Mutations in a minibinder against Scheffersomyces replication factor A protein 3

Target, replication factor A protein 3 (possibly a single domain): MNAMSIRVDATRLQQFQGKVVRVMGRCELFNTNDMRGKLESNGPIPIKSPSQILEAGKNYEIIGRIGSGDDLTVQVYTMTELSDDFNLEVAKKLVDFVHKVPELFYTT

Starting binder, 89 residues: DKKVKKIIKIAYKAAKEIFKKNGEDDEEVPIYLLFLAIMIRYIARMAQEDDDDDDDEEKFIKILIKLIKAMGDVDPDDLKYMFKILFRR

Modelled complex:
């Protein structure tokens, strides 16, 4: 495992600020006027998606960069729609699980 | 490969003891062992590519024990779902 595929949720945004991360969550809102929205992933995650529209109520896996300074907005690089019955509670447990063994699941 | 076989054997014994300690049924132990076997192959690939000092075996065993303990904190159905997420594609 040589690529950084750091899985995070809302509680880990500050810790991995400035880094490329992977997030799974439900889009709670998305404004097409400014291409910004919010994912729910064990808490709210502000997102900006300059080229791709997310639909409120849909589940997504995104890869993006967490902002710098006071801005923890994740700029979306890629996204994949997850099924409507995707189990986000287990996805939360997966985030907790991989961070128990960081040596295996990501390198710093 | 002798080192890999030795590590797998140690991991298998440790996993059986930890999974039993955490109150898992004998019928559920094979599910945990299957997922552990998948992860051991991944970890063994890491160990071969990381040509470090003479403490590599201890480092590898340490990671494996962390993994086994973390797996033991998760229900088998959740673990199965998590592996589908991790190895999706």
């Amino acid at each position: 495992m040589n690529a950084m595929s750091i899985r995070v949720d809302a509680t880990r945004l500050q810790q991995f600020q400035g880094k490329v991360v992977r997030v799974m969550g439900r889009c709670e809102l998305f404004n097409t006027n400014d291409m910004r929205g919010k994912l729910e992933s064990n808490g709210p995650i502000p997102i900006k998606s300059p080229s791709q529209i997310l639909e409120a109520g849909k589940n997504y896996e995104i890869i993006g960069r967490i902002g710098s300074g006071d801005d923890l907005t994740v700029q979306v690089y890629t996204m994949t729609e997850l099924s409507d019955d995707f189990n986000l509670e287990v996805a939360k447990k997966l985030v907790d699980f991989v961070h128990k063994v960081p040596e295996l699941f990501y390198t710093t | 490969d002798k080192k890999v076989k030795k590590i797998i054997k140690i991991a298998y014994k440790a996993a059986k003891e930890i999974f039993k300690k955490n109150g898992e049924d004998d019928e559920e132990v094979p599910i945990y062992l299957l997922f552990l076997a998948i992860m051991i192959r991944y970890i063994a690939r890491m160990a071969q590519e990381d040509d470090d000092d003479d403490d590599d075996e201890e480092k590898f065993i340490k990671i494996l024990i962390k993994l086994i303990k973390a797996m033991g904190d998760v229900d088998p159905d959740d673990l199965k779902y998590m592996f589908k997420i991790l190895f999706r594609r």

The site centers on the target's helical residues V90, L94, F97, L104 and F105, bordered by the charged K93, K100 and E103. Binder helices 2, 3 and 4 face this surface. Every structure and binding effect described here is predicted by computation, and none is measured. Each mutant is built on the best design so far and compared with it.

1. Y42L/M82K gives a large predicted loss. Binder Y42 hydrogen-bonds to the backbone of target M1, while M82 lies against target V90, K93, L94 and F97. The mutant has no reliable modelled pose. Placing a charge on that mostly nonpolar patch is a plausible cause, though Y42L may contribute.

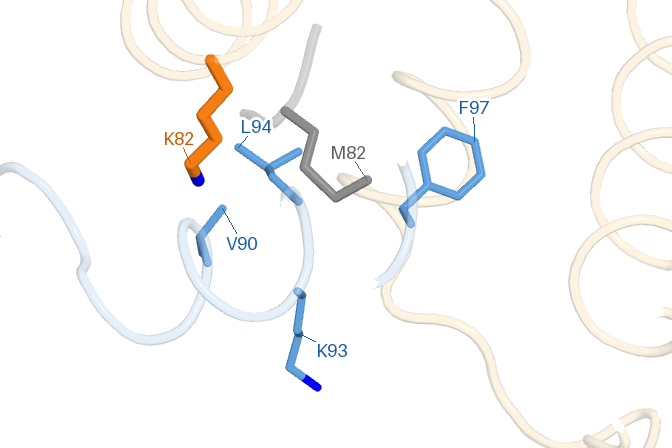
M82K beside target V90, K93, L94 and F97, with the old side chain gray, the new one orange and target residues blue. Only one of the repeated predictions is pictured each time, with dashes for its possible hydrogen bonds; the description keeps to bonds found in a majority of the models.

2. I7L/L34F yields a predicted gain and is carried forward. Binder position 7 stays off the interface, but F34 in helix 2 reaches target F97, which L34 did not, suggesting useful aromatic packing. Helix 2 also changes its contacts: I38 meets target L104 and F105, and R45 hydrogen-bonds to the E103 backbone, while I43 and M46 leave L104.

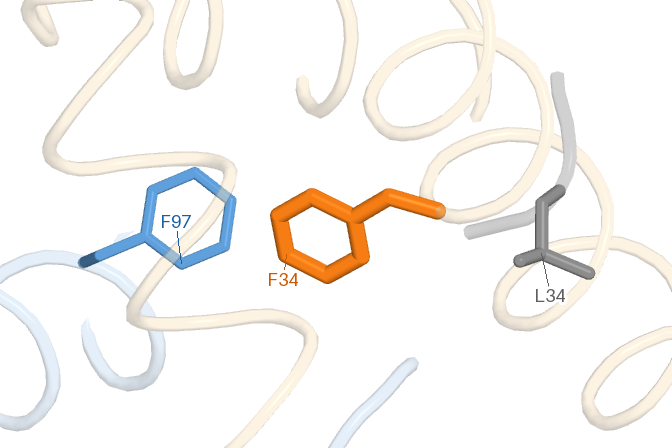
L34F and target F97, with the old binder laid onto the new pose.

3. With M82V/L86F, the predicted loss is large. In binder helix 4, the shorter V82 keeps target L94 but no longer reaches K93 or F97. F86 trades target M1 and L94 for F105. Thinner coverage of the L94–F97 patch may explain the result.

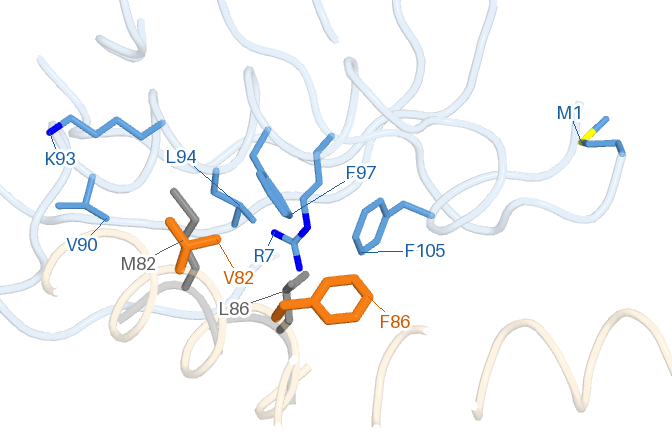
M82V/L86F with target M1, R7, V90, K93, L94, F97 and F105.

4. M71Q/I85A produces a large predicted loss, and no dependable pose emerges. Binder M71 in helix 3 rests on target F97, and I85 in helix 4 on M24, F86 and L94. Making one polar and truncating the other probably weakens hydrophobic packing.

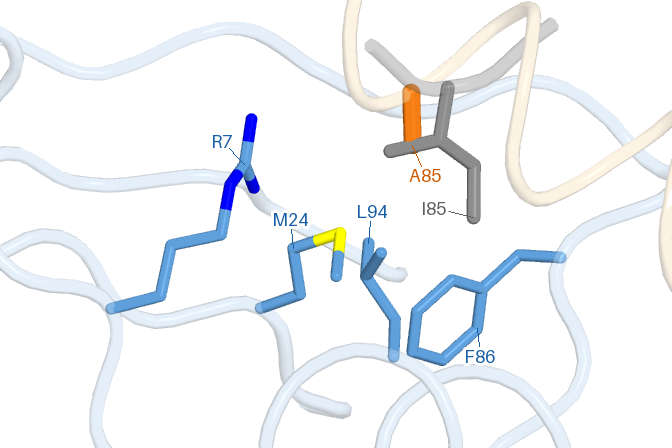
I85A near target R7, M24, F86 and L94.

5. M82R/I85L also leads to a large predicted loss with an uncertain pose. Arginine, like lysine earlier, brings a positive charge where binder M82 meets target K93, L94 and F97. Leucine stays nonpolar but branches differently from I85, and its share of the effect is unknown.

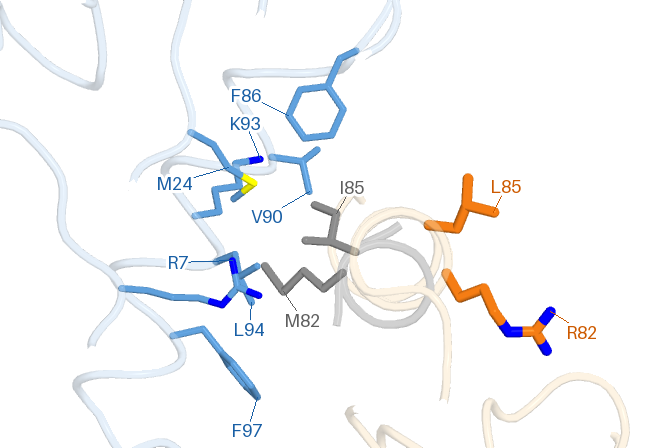
I85L/M82R laid onto the earlier design's pose, with target R7, M24, F86, V90, K93, L94 and F97.

6. I38V/K66W is a predicted loss. Binder V38 still touches target L104 and F105, although with a smaller side chain. W66 in helix 3 lies against target E103 but gives up the lysine's salt bridge to it and its contact with V101. Either change could be responsible.

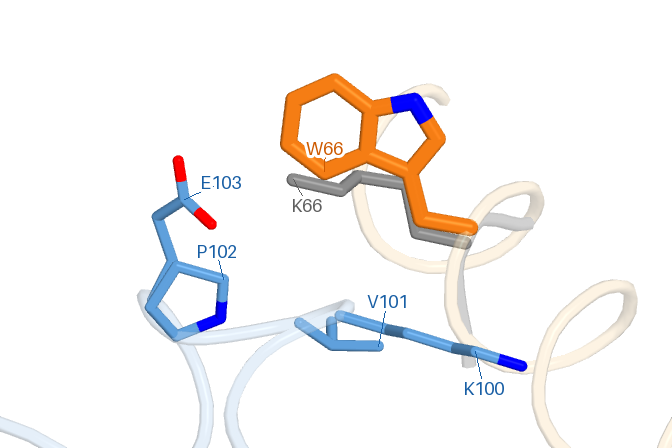
K66W beside target K100, V101, P102 and E103.

7. I63M/V74Y brings a predicted gain and becomes the best design so far. Binder M63 contacts target E103 and L104, as isoleucine did. In the loop after helix 3, V74 only grazes target F97, whereas Y74 packs against K93 and F97 and hydrogen-bonds to the F97 backbone. The tyrosine's added reach is the likelier explanation, though it is not tested alone.

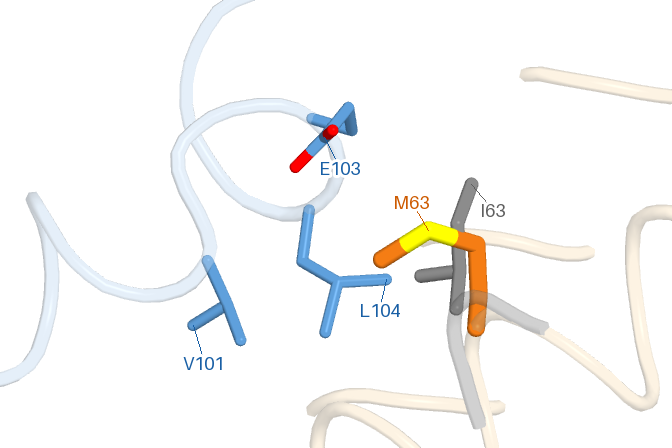
I63M with target V101, E103 and L104.

8. R45I/L86A results in a large predicted loss. Binder R45 donates hydrogen bonds to the backbone of target E103 and L104. Isoleucine cannot do so and only brushes this region. A86 keeps target L94 but loses F105, so both polar anchoring and nonpolar packing appear to suffer.

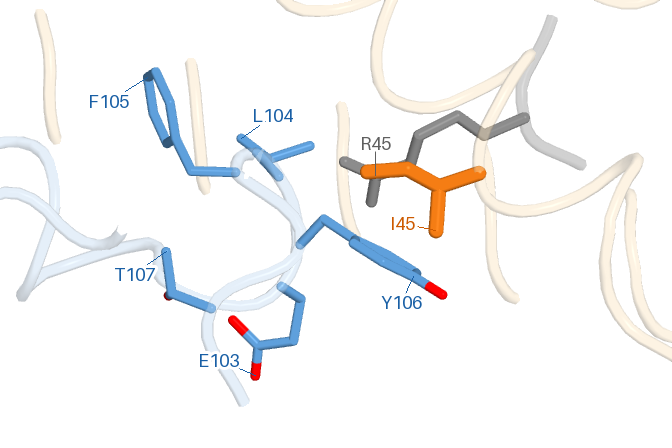
R45I near target E103, L104, F105, Y106 and T107.

9. For L67H/Y81F, a large loss is predicted. Binder L67 lies between target F97 and L104, and the more polar histidine exchanges F97 for V101. F81 still rests on target N87 and V90 and adds F86, but lacks the hydroxyl to bond with the N87 backbone. Both changes plausibly carry a cost.

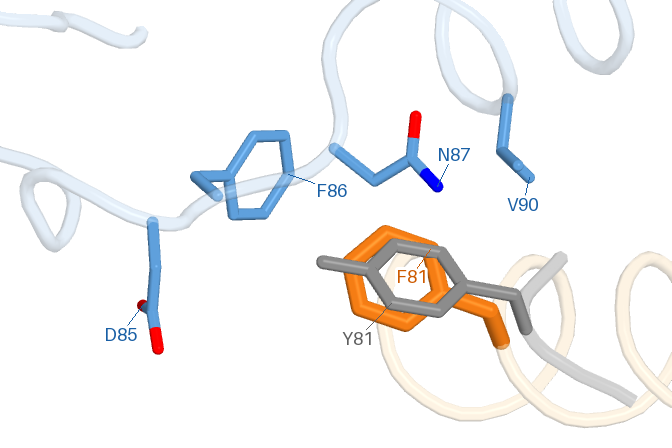
Y81F with target D85, F86, N87 and V90.

10. M63K/D78K gives a large predicted loss, and the pose shifts. Binder K63 gains a salt bridge to target E103 but leaves L104. K78 replaces the aspartate's salt bridge to target K93 with a like charge, a probable penalty. The salt bridges from binder K66 to target E103 and from binder D73 to target K100 also disappear.

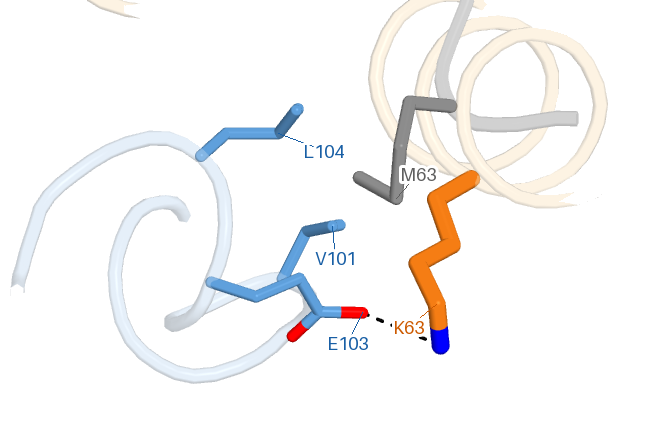
M63K beside target V101, E103 and L104.

11. L33R/A70L delivers a predicted gain, and both mutations are kept. Binder position 33 has no lasting target contact before or after. L70 in helix 3 retains alanine's contacts with target F97 and K100 and adds V101, probably filling the space better. Binder R41 now touches target M4 and hydrogen-bonds to the F105 backbone. The K66 and D73 salt bridges are lost here too, so they seem dispensable in this design.

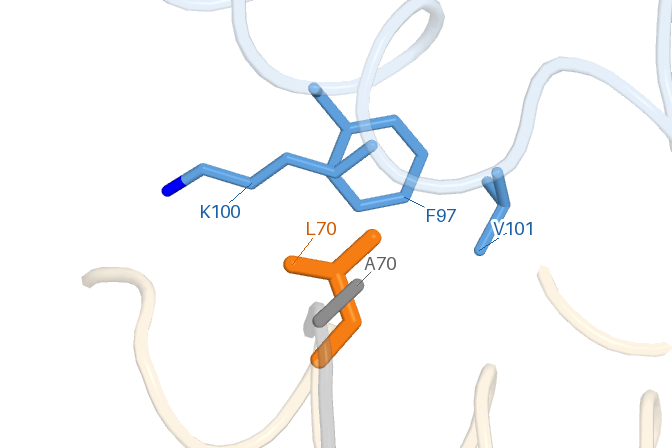
A70L with target F97, K100 and V101.

12. E17K/A44R leaves predicted binding essentially unchanged and is not kept. These binder positions, in helices 1 and 2, make no persistent contact with the target in either form, which fits their tolerance of added positive charge.

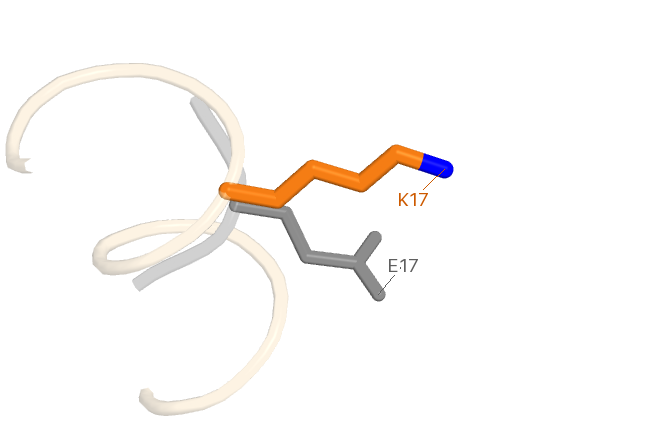
E17K, with no target residue close enough to be drawn.

13. D78G/R89S causes a large predicted loss, leaving the binder without a well-defined pose. Binder D78 touches target V90 and pairs with K93, while the terminal R89 pairs with target E61 despite lying near the like-charged R7 and R22. Neither replacement can form a salt bridge, and glycine may also destabilize helix 4.

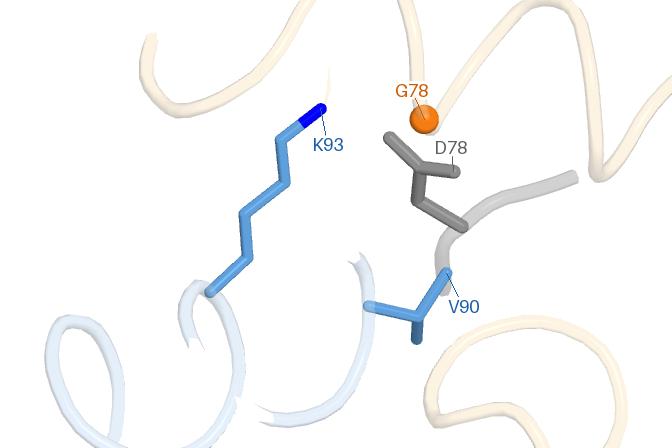
D78G near target V90 and K93.

14. R41M/L86D comes out as a predicted loss. Binder M41 touches target F105 but forfeits the arginine's backbone hydrogen bond and its M4 contact. D86 forms a salt bridge with target R7 and stays on L94, yet loses F105. The new charge pair apparently does not offset what the two mutations remove.

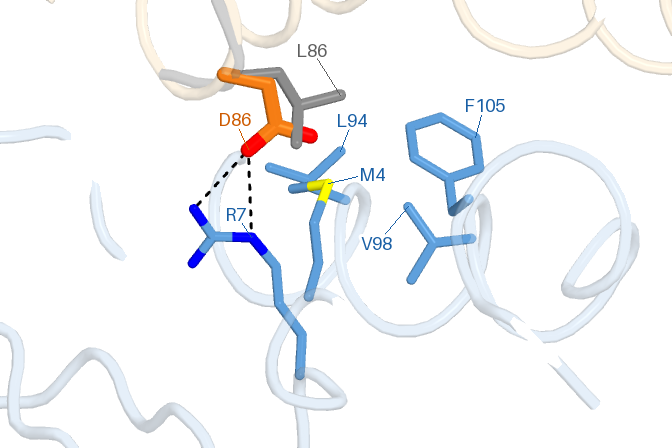
L86D with target M4, R7, L94, V98 and F105.

15. M63R/I85M makes little predicted difference, so the best design so far stands. Binder R63 keeps target E103 and L104 but loses V101. M85 preserves isoleucine's contacts with target M24, F86, A91 and L94 and adds V90. Both substitutions may be tolerated, or their effects may cancel.

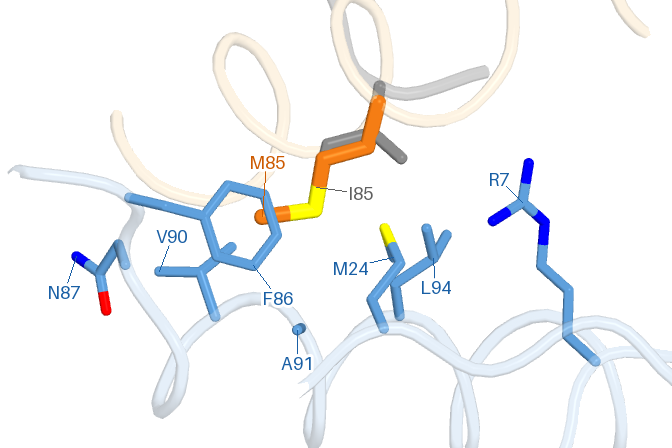
I85M among target R7, M24, F86, N87, V90, A91 and L94.

16. R41L/Y81H shows a large predicted loss. Binder L41 touches target L104 instead of M4 and cannot hydrogen-bond to the F105 backbone. The smaller H81 keeps only target V90, losing F86 and N87. As with Y81F, the bond to the N87 backbone is gone, which suggests that it matters.

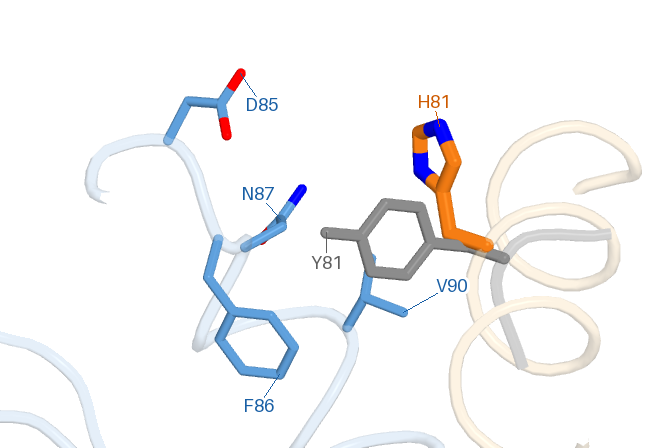
Y81H beside target D85, F86, N87 and V90.

17. The outcome of R41S/D78T is a predicted loss. Binder S41 loses target M4 and the F105 hydrogen bond, and only skims M1. The uncharged T78 makes marginal contact with target V90 and K93, without a salt bridge. Both side chains appear poorly equipped to replace the charged originals.

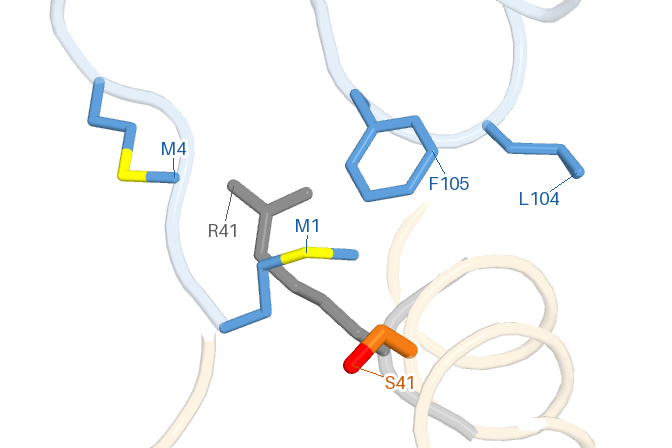
R41S with target M1, M4, L104 and F105.

The best design overall is mutant 11, which carries I7L/L33R/L34F/I63M/A70L/V74Y. It shows a large predicted gain over the start, and its interface is modelled with confidence.

Final binder: DKKVKKLIKIAYKAAKEIFKKNGEDDEEVPIYRFFLAIMIRYIARMAQEDDDDDDDEEKFIKMLIKLIKLMGDYDPDDLKYMFKILFRR

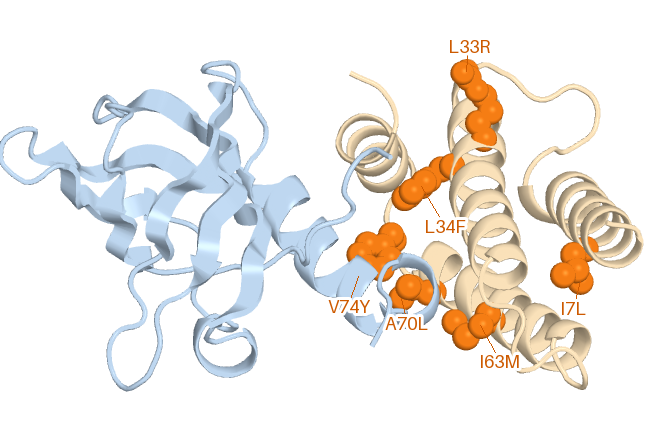
The final complex, with the target pale blue, the binder pale orange and side chains that differ from the start as orange spheres.

The predictions favor broad nonpolar coverage of target L94, F97, L104 and F105, although the paired mutations leave individual contributions uncertain. Target F97 is surrounded by binder F34, I38, L67, L70, M71, Y74 and M82, and each predicted gain includes a larger side chain there, aromatic at 34 or 74 and leucine at 70. Binder M82, I85 and L86 cover target L94, with methionine a possible alternative at 85. Binder I38, M63 and L67 cover target L104.

Around this core, the predictions favor side chains that hydrogen-bond to the target backbone: arginine at binder 41 for F105, arginine at 45 for E103 and L104, and tyrosine at 81 for N87. They also favor an acidic residue at binder 78 opposite target K93. They argue against a positive charge at binder 82, shorter side chains at 82, 85 or 86, and polar replacements at 67 or 71. New salt bridges at binder 63 or 86, gained while nonpolar contacts are lost, appear only in mutants with a predicted loss.